Shaping a minibinder against a Streptomyces DUF4279 protein

The starting design is a 63-residue minibinder that lays two strands and a helix against its target, a DUF4279 domain-containing protein from Streptomyces, or possibly one domain of it.

Target sequence: MTLAIKKGDLDPGEITRRLNLQPSAVRLPGPDRWDPRGDTDGQWRLQCDERTTKVFSEQLDVILSAIEGQAQILGALKVEGCNVELAVSGYGDNDSQLSFSNSEMARVSRLGIPLTLTPSLSER

Starting binder: DDDEEILAKFTINIGDQEIEIEVYRKDGEAYLEIKINGDGDEIEFNISPEALAAFAELKKKLQ

A model of the two together, with the target as the first chain:
Amino acid sequence: MTLAIKKGDLDPGEITRRLNLQPSAVRLPGPDRWDPRGDTDGQWRLQCDERTTKVFSEQLDVILSAIEGQAQILGALKVEGCNVELAVSGYGDNDSQLSFSNSEMARVSRLGIPLTLTPSLSER
Amino acid sequence: DDDEEILAKFTINIGDQEIEIEVYRKDGEAYLEIKINGDGDEIEFNISPEALAAFAELKKKLQ
């Protein structure tokens, strides 16, 4: 599970400073090597994956515990033109589905950002 | 499982992908279940903050 912040001219160091959180990964804006005419957005990513826990609800709790105090800054980033989302990819072992309790949805909704579901990116 | 009560079910087809959304009650708590099936290109499914808030309110109405 990943908090993803994307913008065409993103400065990841500024995101780190404003959130006071170290990212798991960053990507600088620039040309896409697969398509030299295309540009890729800059990205700032905070990840919780199977290395921490295989349980989806625990992954969500780890991410929310880290970021739910920063909801105002996330909102400001959205107003400034960032695409801010909570992304779920790679549904654990063989799961093709996700379930959210009503309580979990309440926590996510208070962030004011969309929840994005992306199927596994594994080419297998 | 006989313990689950389905409250709503939606199916959306986008290209070769099928997205099933179920709202169900189990053991006095409401759940939102999302299933993504199909072969095709990578597809993003986005749940807006307003939709999340609406689902969060279901528990209060289901008591």
């Amino acid at each position: 599970m990943t908090l993803a912040i994307k913008k065409g001219d993103l400065d990841p160091g500024e995101i780190t400073r404003r959130l006071n959180l170290q990212p798991s990964a960053v990507r600088l804006p620039g040309p896409d090597r697969w398509d030299p005419r295309g540009d890729t957005d800059g990205q700032w990513r905070l990840q919780c994956d199977e290395r921490t826990t295989k349980v989806f609800s625990e992954q969500l709790d780890v991410i929310l515990s880290a970021i739910e105090g920063q909801a105002q800054i996330l909102g400001a980033l959205k107003v400034e033109g960032c695409n801010v989302e909570l992304a779920v990819s790679g549904y654990g072992d063989n799961d093709s589905q996700l379930s959210f309790s009503n309580s979990e949805m309440a926590r996510v909704s208070r962030l004011g950002i969309p929840l994005t579901l992306t199927p596994s990116l594994s080419e297998r | 499982d006989d313990d689950e009560e389905i409250l709503a079910k939606f199916t959306i087809n986008i290209g070769d992908q099928e997205i099933e959304i179920e709202v169900y009650r189990k053991d006095g708590e409401a759940y939102l279940e999302i299933k993504i099936n199909g072969d095709g290109d990578e597809i993003e499914f986005n749940i807006s903050p307003e939709a999340l808030a609406a689902f969060a309110e279901l528990k209060k109405k289901l008591q």

The binder's third strand pairs with the target through backbone hydrogen bonds from A30, L32 and I34 to target N102, F100 and L98. Its fourth strand does likewise, from F45 and I47 to target L117 and L115, while its helix rests near target M105, V108 and S109. Below, residues numbered up to 63 are the binder's, and higher numbers are the target's.

All structures and binding changes here are computed by a model, and none is measured. Each candidate is built on the running best and compared with it.

What happens with E29S, I36S and L52D? E29 grazes target S101 to S103, I36 rests on P119, and L52 sits against V108, S109 and L115. Predicted binding is reduced, and the model cannot place the binder reliably. A charge facing a largely nonpolar patch is a plausible cause, though I36S also removes hydrophobic surface.

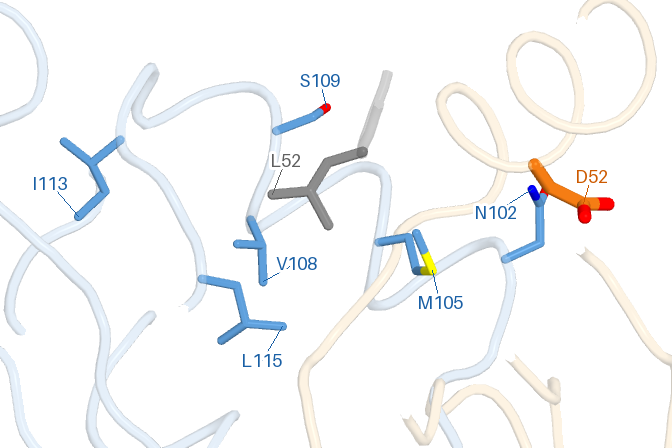
L52D near target V108, S109 and L115, with the old side chain gray, the new one orange and target residues blue. Only one of the repeated predictions is pictured each time, with dashes for its possible hydrogen bonds; some don't hold up in repeat predictions, and the text doesn't count them.

Would I36L and A53S fare differently? I36 touches target P119, and A53 only brushes S109. This candidate is a poorer predicted binder, with no trustworthy arrangement to inspect. Both swaps look mild, and the contacts do not explain the loss.

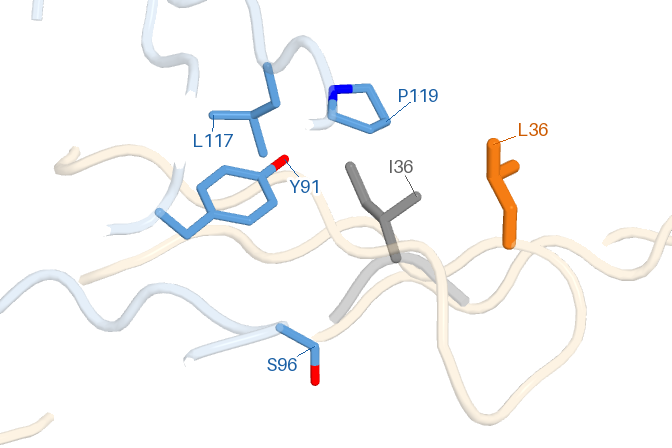
I36L beside target Y91, L117 and P119.

What if I36L comes with L32V and L58E? Besides I36 on target P119, these swaps affect L32, which bonds to the F100 backbone and leans on M105, and L58, which just reaches N102. The modelled interaction gets weaker, and the placement is uncertain. Valine may be too short to cover M105, but either companion could be responsible.

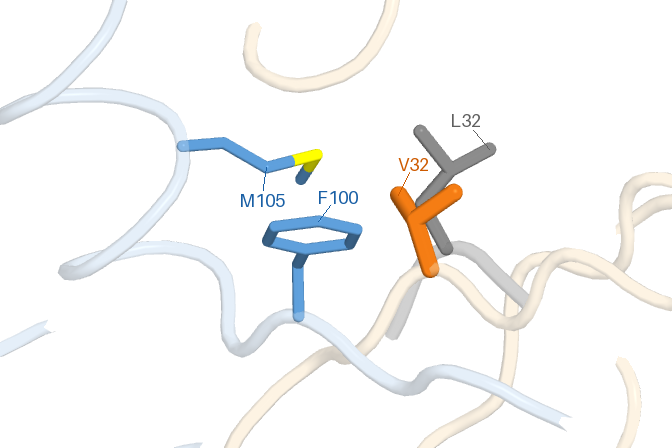
L32V with target F100 and M105.

How do E33R and I43Q fare? E33 hydrogen-bonds to target Q97, while I43 skims L117, T118 and P119. The pair is disfavored by the calculation, which finds no dependable binding mode. Reversing the charge at 33 might disturb the Q97 bond in this setting, but that is a guess.

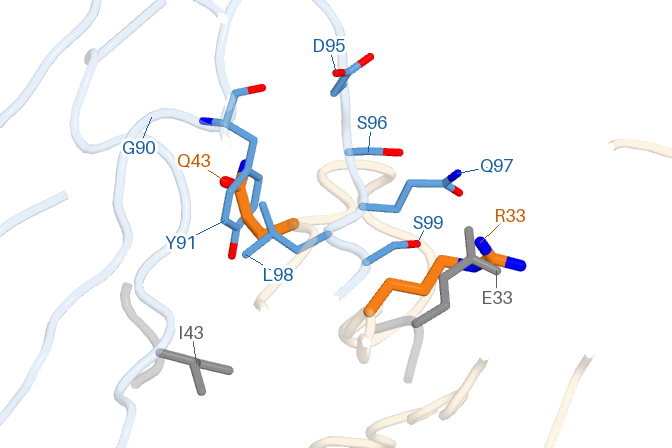
I43Q and E33R near target Y91, Q97 and S99.

What about I34M with I36A? I34 pairs with the target L98 backbone and touches L117, and I36 meets P119. These swaps are predicted to diminish binding, and the docking becomes unreliable. Isoleucine's branched side chain suits strands, so replacing both may loosen this edge of the binder.

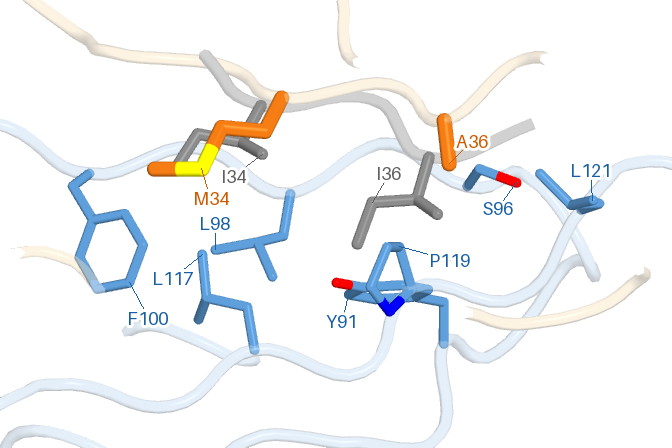
I34M and I36A among target L98, L117 and P119.

What follows from E42P and K59M? E42 lies in a loop with no consistent target contact, and K59, on the helix, lies against N102. Predicted binding is greatly improved, and this candidate becomes the running best. P42 settles on target G92 and P119, while M59 spans S101, N102 and M105. Binder Q63 gains a hydrogen bond to N102 as F55 and A56 lose theirs, and I36 leaves P119. Proline may steady the loop, and methionine offers an uncharged chain to M105, but their shares cannot be separated.

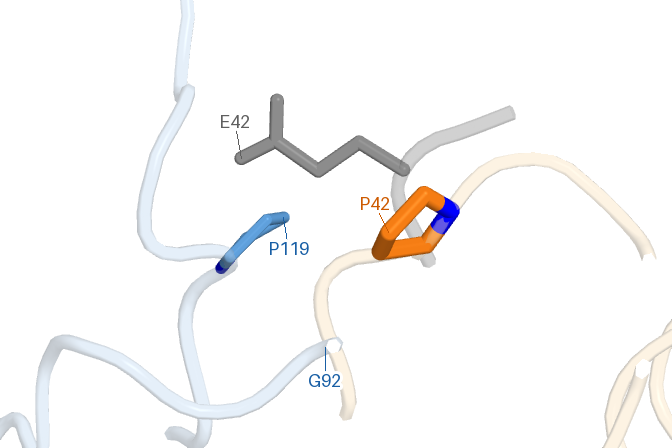
E42P with target G92 and P119.

Where do Y24L, K35E and Q63M lead? Y24 hydrogen-bonds to target S99, K35 lightly touches S96 and Q97, and Q63 bonds to N102. The modelled interaction gets much weaker, with no clear placement. Leucine and methionine cannot keep those side-chain bonds, and glutamate may be repelled by nearby target D95.

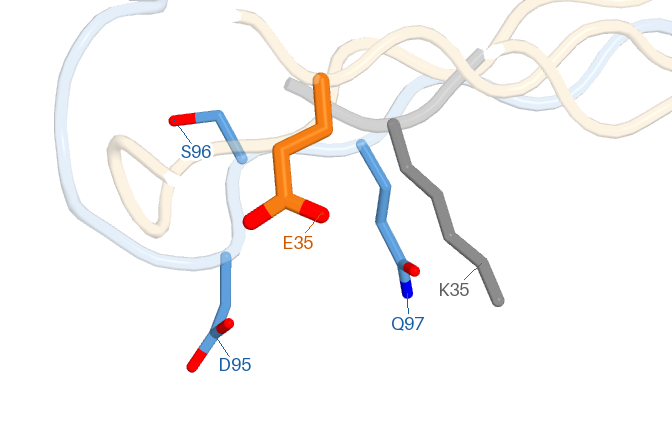
K35E beside target D95, S96 and Q97.

How does the model treat Y31R, I47Y, P49A and A56N together? Y31 rests on target S101, I47 pairs with L115 and lies against it, P49 covers G112 to P114, and A56 touches M105. The set is strongly disfavored, and its position on the target is in doubt. Larger side chains at 47 and 56 could crowd the interface, though no swap is isolated.

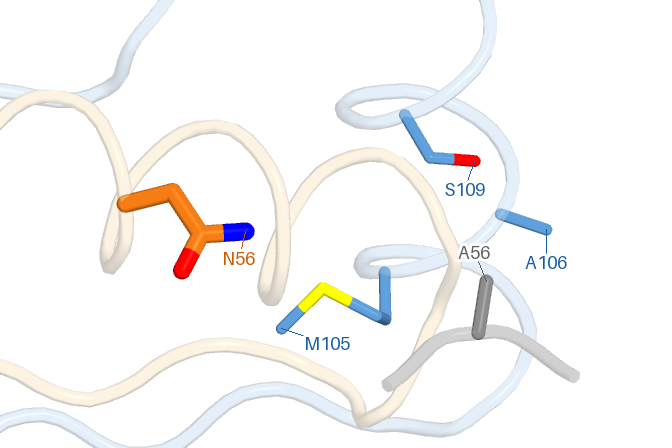
A56N near target M105, A106 and S109.

And if P49A accompanies L32T, I34M and F55A? P49 sits on target G112 to P114, L32 and I34 pair with F100 and L98, and both L32 and F55 contact M105. This is a far poorer predicted binder, without a credible docked structure. Shrinking both 32 and 55 probably strips hydrophobic cover from M105.

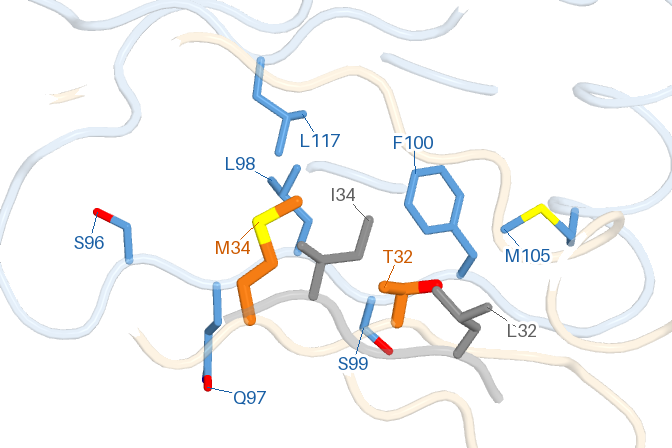
I34M and L32T along target L98, F100 and M105.

What do Y24H, P42D and I43W do? Y24 bonds to target S99, P42 lies on G92 and P119, and I43 grazes Y91, L117 and P119. Predicted binding is essentially unchanged, so the swaps are not kept. H24 loses the S99 bond and D42 only skims P119, but W43 spreads over Y91 and L117 to P119. The broad tryptophan ring may offset the losses.

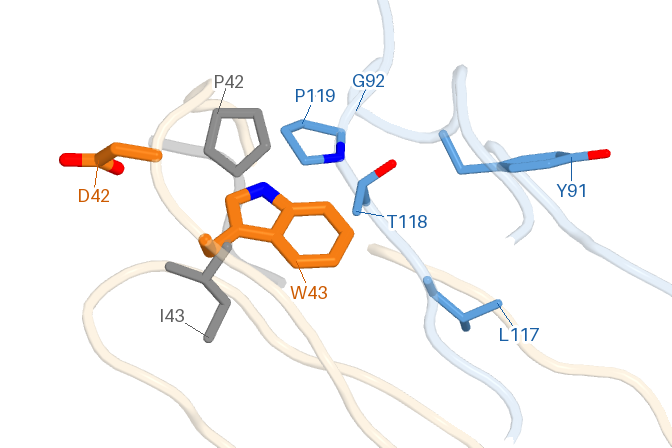
I43W and P42D by target Y91, G92 and P119.

What comes of A30V, E44P, I47V and P49A? A30 and I47 pair with target N102 and L115, and P49 covers G112 to P114. E44 touches T116 and T118, close to the like-charged E85. The calculation favors this candidate, making it the running best. V30 and V47 keep the backbone bonds, A49 retains G112 and I113, and P44 makes only light contact. Binder I36 regains P119, and P42 trades G92 for L121. Relief of repulsion from E85 is a reasonable explanation, as is valine's liking for strands. P49A, present in two earlier losses, is evidently tolerable in this company.

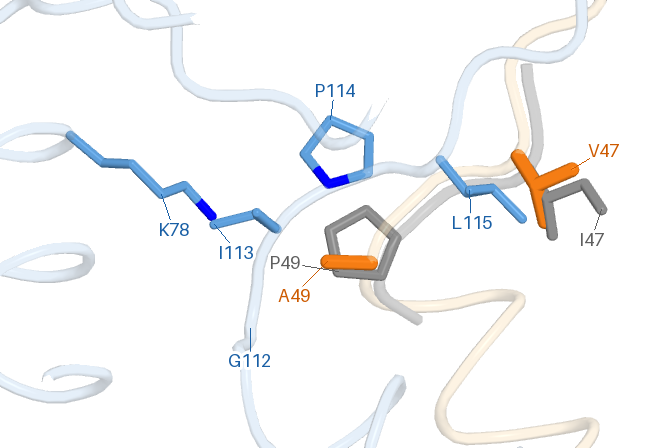
P49A and I47V against target G112, I113, P114 and L115.

How about Q17A, F45L, N46F and L52K? Q17 brushes target P119, F45 pairs with L117, N46 hydrogen-bonds to T116, and L52 nestles against V108, S109, P114 and L115. Predicted binding falls sharply, and no placement is convincing. Phenylalanine cannot make N46's side-chain bond, and position 52 again carries a charge, now positive, toward nonpolar surface. Either could be costly.

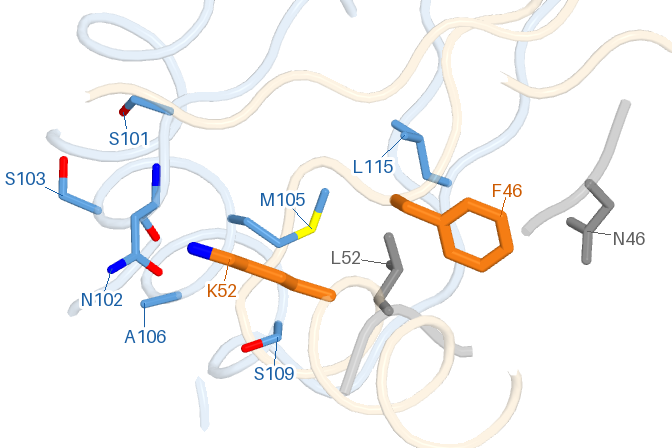
L52K and N46F, with target M105, S109 and L115.

What results from I36Q, P44H, A49L and F55V? I36 rests on target P119, P44 skims T116 to T118, A49 meets G112 and I113, and F55 touches M105. The modelled interaction gets far weaker, and the binder shifts. Q36 makes backbone bonds to S120 and S122, H44 bonds to T118, and L49 reaches P114. However, V55 hardly reaches M105, and the binder loses the contacts of I34 with L117, P42 with P119 and L52 with P114. The new hydrogen bonds apparently cannot make up for the lost packing.

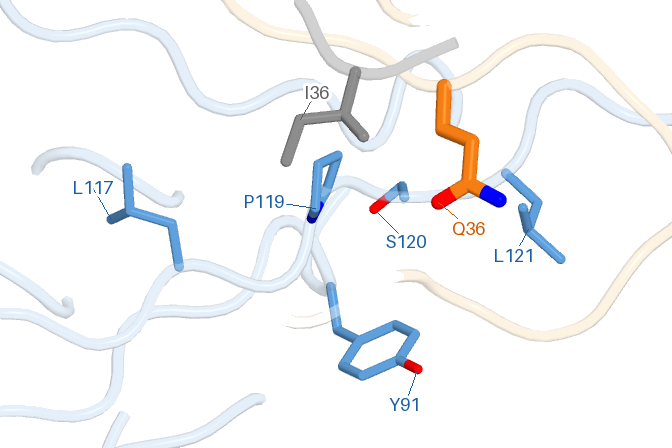
I36Q near target L117, P119 and S120.

What is the effect of I36M, S48K and A56S? I36 contacts target P119, S48 grazes P114, and A56 lies against M105. The calculation sees little difference, and the running best stands. M36 reaches L117 as well as P119, while K48 and S56 touch what their predecessors did. Position 36 thus seems able to accept another hydrophobic side chain, at least here.

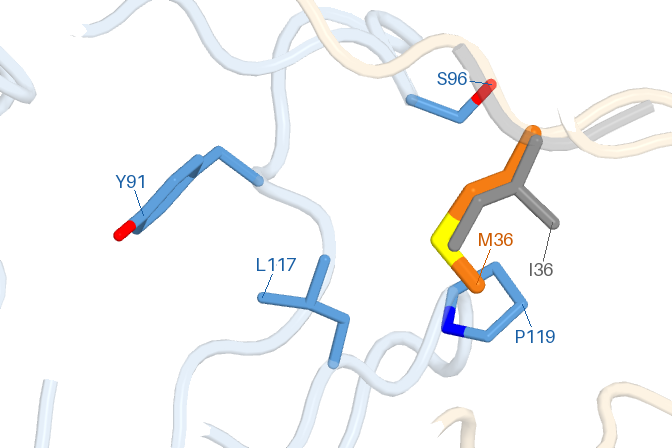
I36M with target Y91, L117 and P119.

What would L32W, I34L and A49S bring? L32 pairs with target F100 and touches M105, I34 pairs with L98 and touches L117, and A49 sits on G112 and I113. They are predicted to diminish binding severely. Yet those contacts all persist, W32 adds packing against F100, and only P42's contact with L121 disappears. The contacts do not account for so large a drop, though tryptophan may be too bulky.

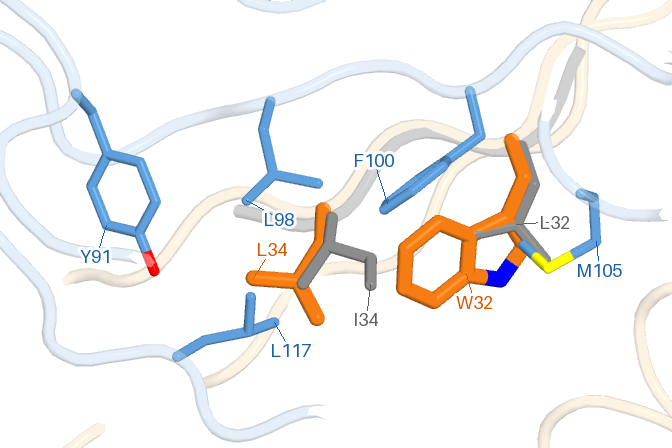
I34L and L32W among target L98, F100, M105 and L117.

What if E33R and I43Q return, now with L32F? L32 bonds to the target F100 backbone and leans on M105, E33 now only brushes Q97 to S99, and I43 skims L117 and P119. This is a better predicted binder, and it takes over as the running best. F32 lies against both F100 and M105, while R33 and Q43 remain peripheral. Binder I36 and G38 gain backbone bonds to D95 and N94, and P44 meets P119, although I36 leaves P119, L52 leaves V108 and F55 eases off M105. A phenyl ring plausibly fits this nonpolar spot well. Since the other two swaps lost on the starting design, crediting F32 is tempting, but the background has changed too.

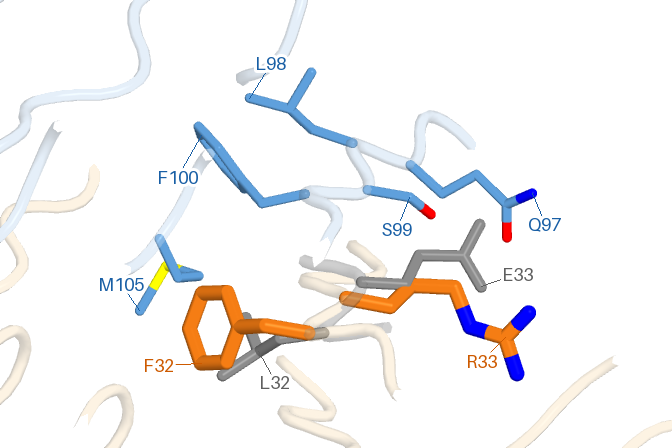
L32F and E33R beside target Q97, S99, F100 and M105.

How do V30T, F32Y and A49G compare? V30 pairs with target N102, F32 contacts F100 and M105, and A49 touches G112 and I113. Predicted binding is greatly reduced, and the model no longer settles on a position. Tyrosine may push a hydroxyl into a hydrophobic space, and glycine may destabilize the start of the binder's helix.

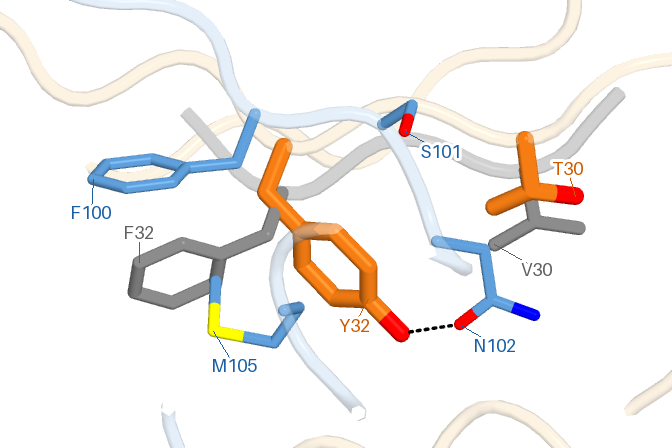
F32Y and V30T near target F100, N102 and M105.

What happens with I34Q, L52M and F55I? I34 pairs with target L98 and touches L117, L52 lies on S109, P114 and L115, and F55 just reaches M105. The calculation heavily disfavors this candidate. Q34 keeps its predecessor's contacts, M52 swings from S109 and P114 toward M105 and V108, and I55 meets M105. The recently gained bonds to D95 and N94 vanish, as does P44's contact with P119. A polar glutamine beside L117 may unsettle the strand, though the helix swaps could also contribute.

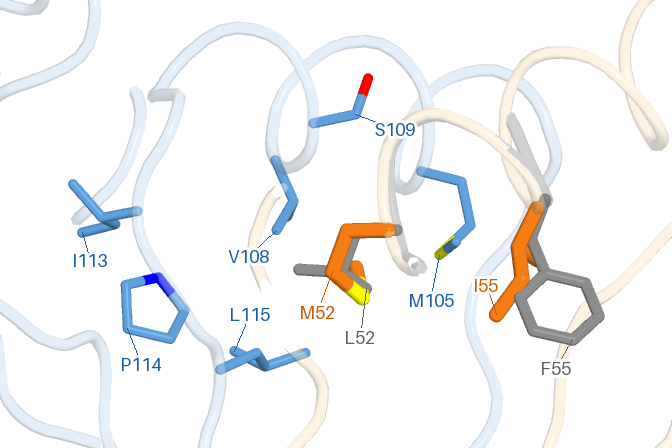
L52M and F55I with target M105, V108 and L115.

The best design overall carries A30V, L32F, E33R, E42P, I43Q, E44P, I47V, P49A and K59M. It is a far better predicted binder than the start, and its modelled interface is confident.

Final binder: DDDEEILAKFTINIGDQEIEIEVYRKDGEVYFRIKINGDGDPQPFNVSAEALAAFAELMKKLQ

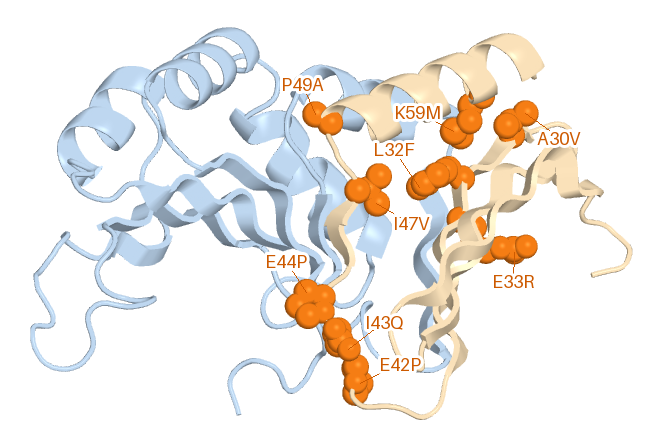
The whole final complex, with the target pale blue, the binder pale orange and side chains that differ from the start as orange spheres.

The predictions favor a binder that pairs with two target strands. Binder positions 30, 32, 34 and 36 bond to the backbone from N102 back to D95, and positions 45 and 47 bond to L117 and L115. Hydrophobic side chains accompany this pairing: phenylalanine at 32 against F100 and M105, isoleucine at 34 against L117, and isoleucine or methionine at 36. On the helix, the favored design has leucine at 52 by S109, P114 and L115, and methionine at 59 by N102 and M105. Prolines at 42 and 44 meet P119, while polar Q17, Y24 and N46 hydrogen-bond to N94, S99 and T116.

The predictions argue against a charge of either sign at 52, a smaller, polar or oversized side chain at 32, and probably an acid near target E85. Every candidate that replaces I34 or F55 also loses predicted binding. Because the swaps always come in groups, these preferences are inferences, and whether any of these designs really binds is unknown.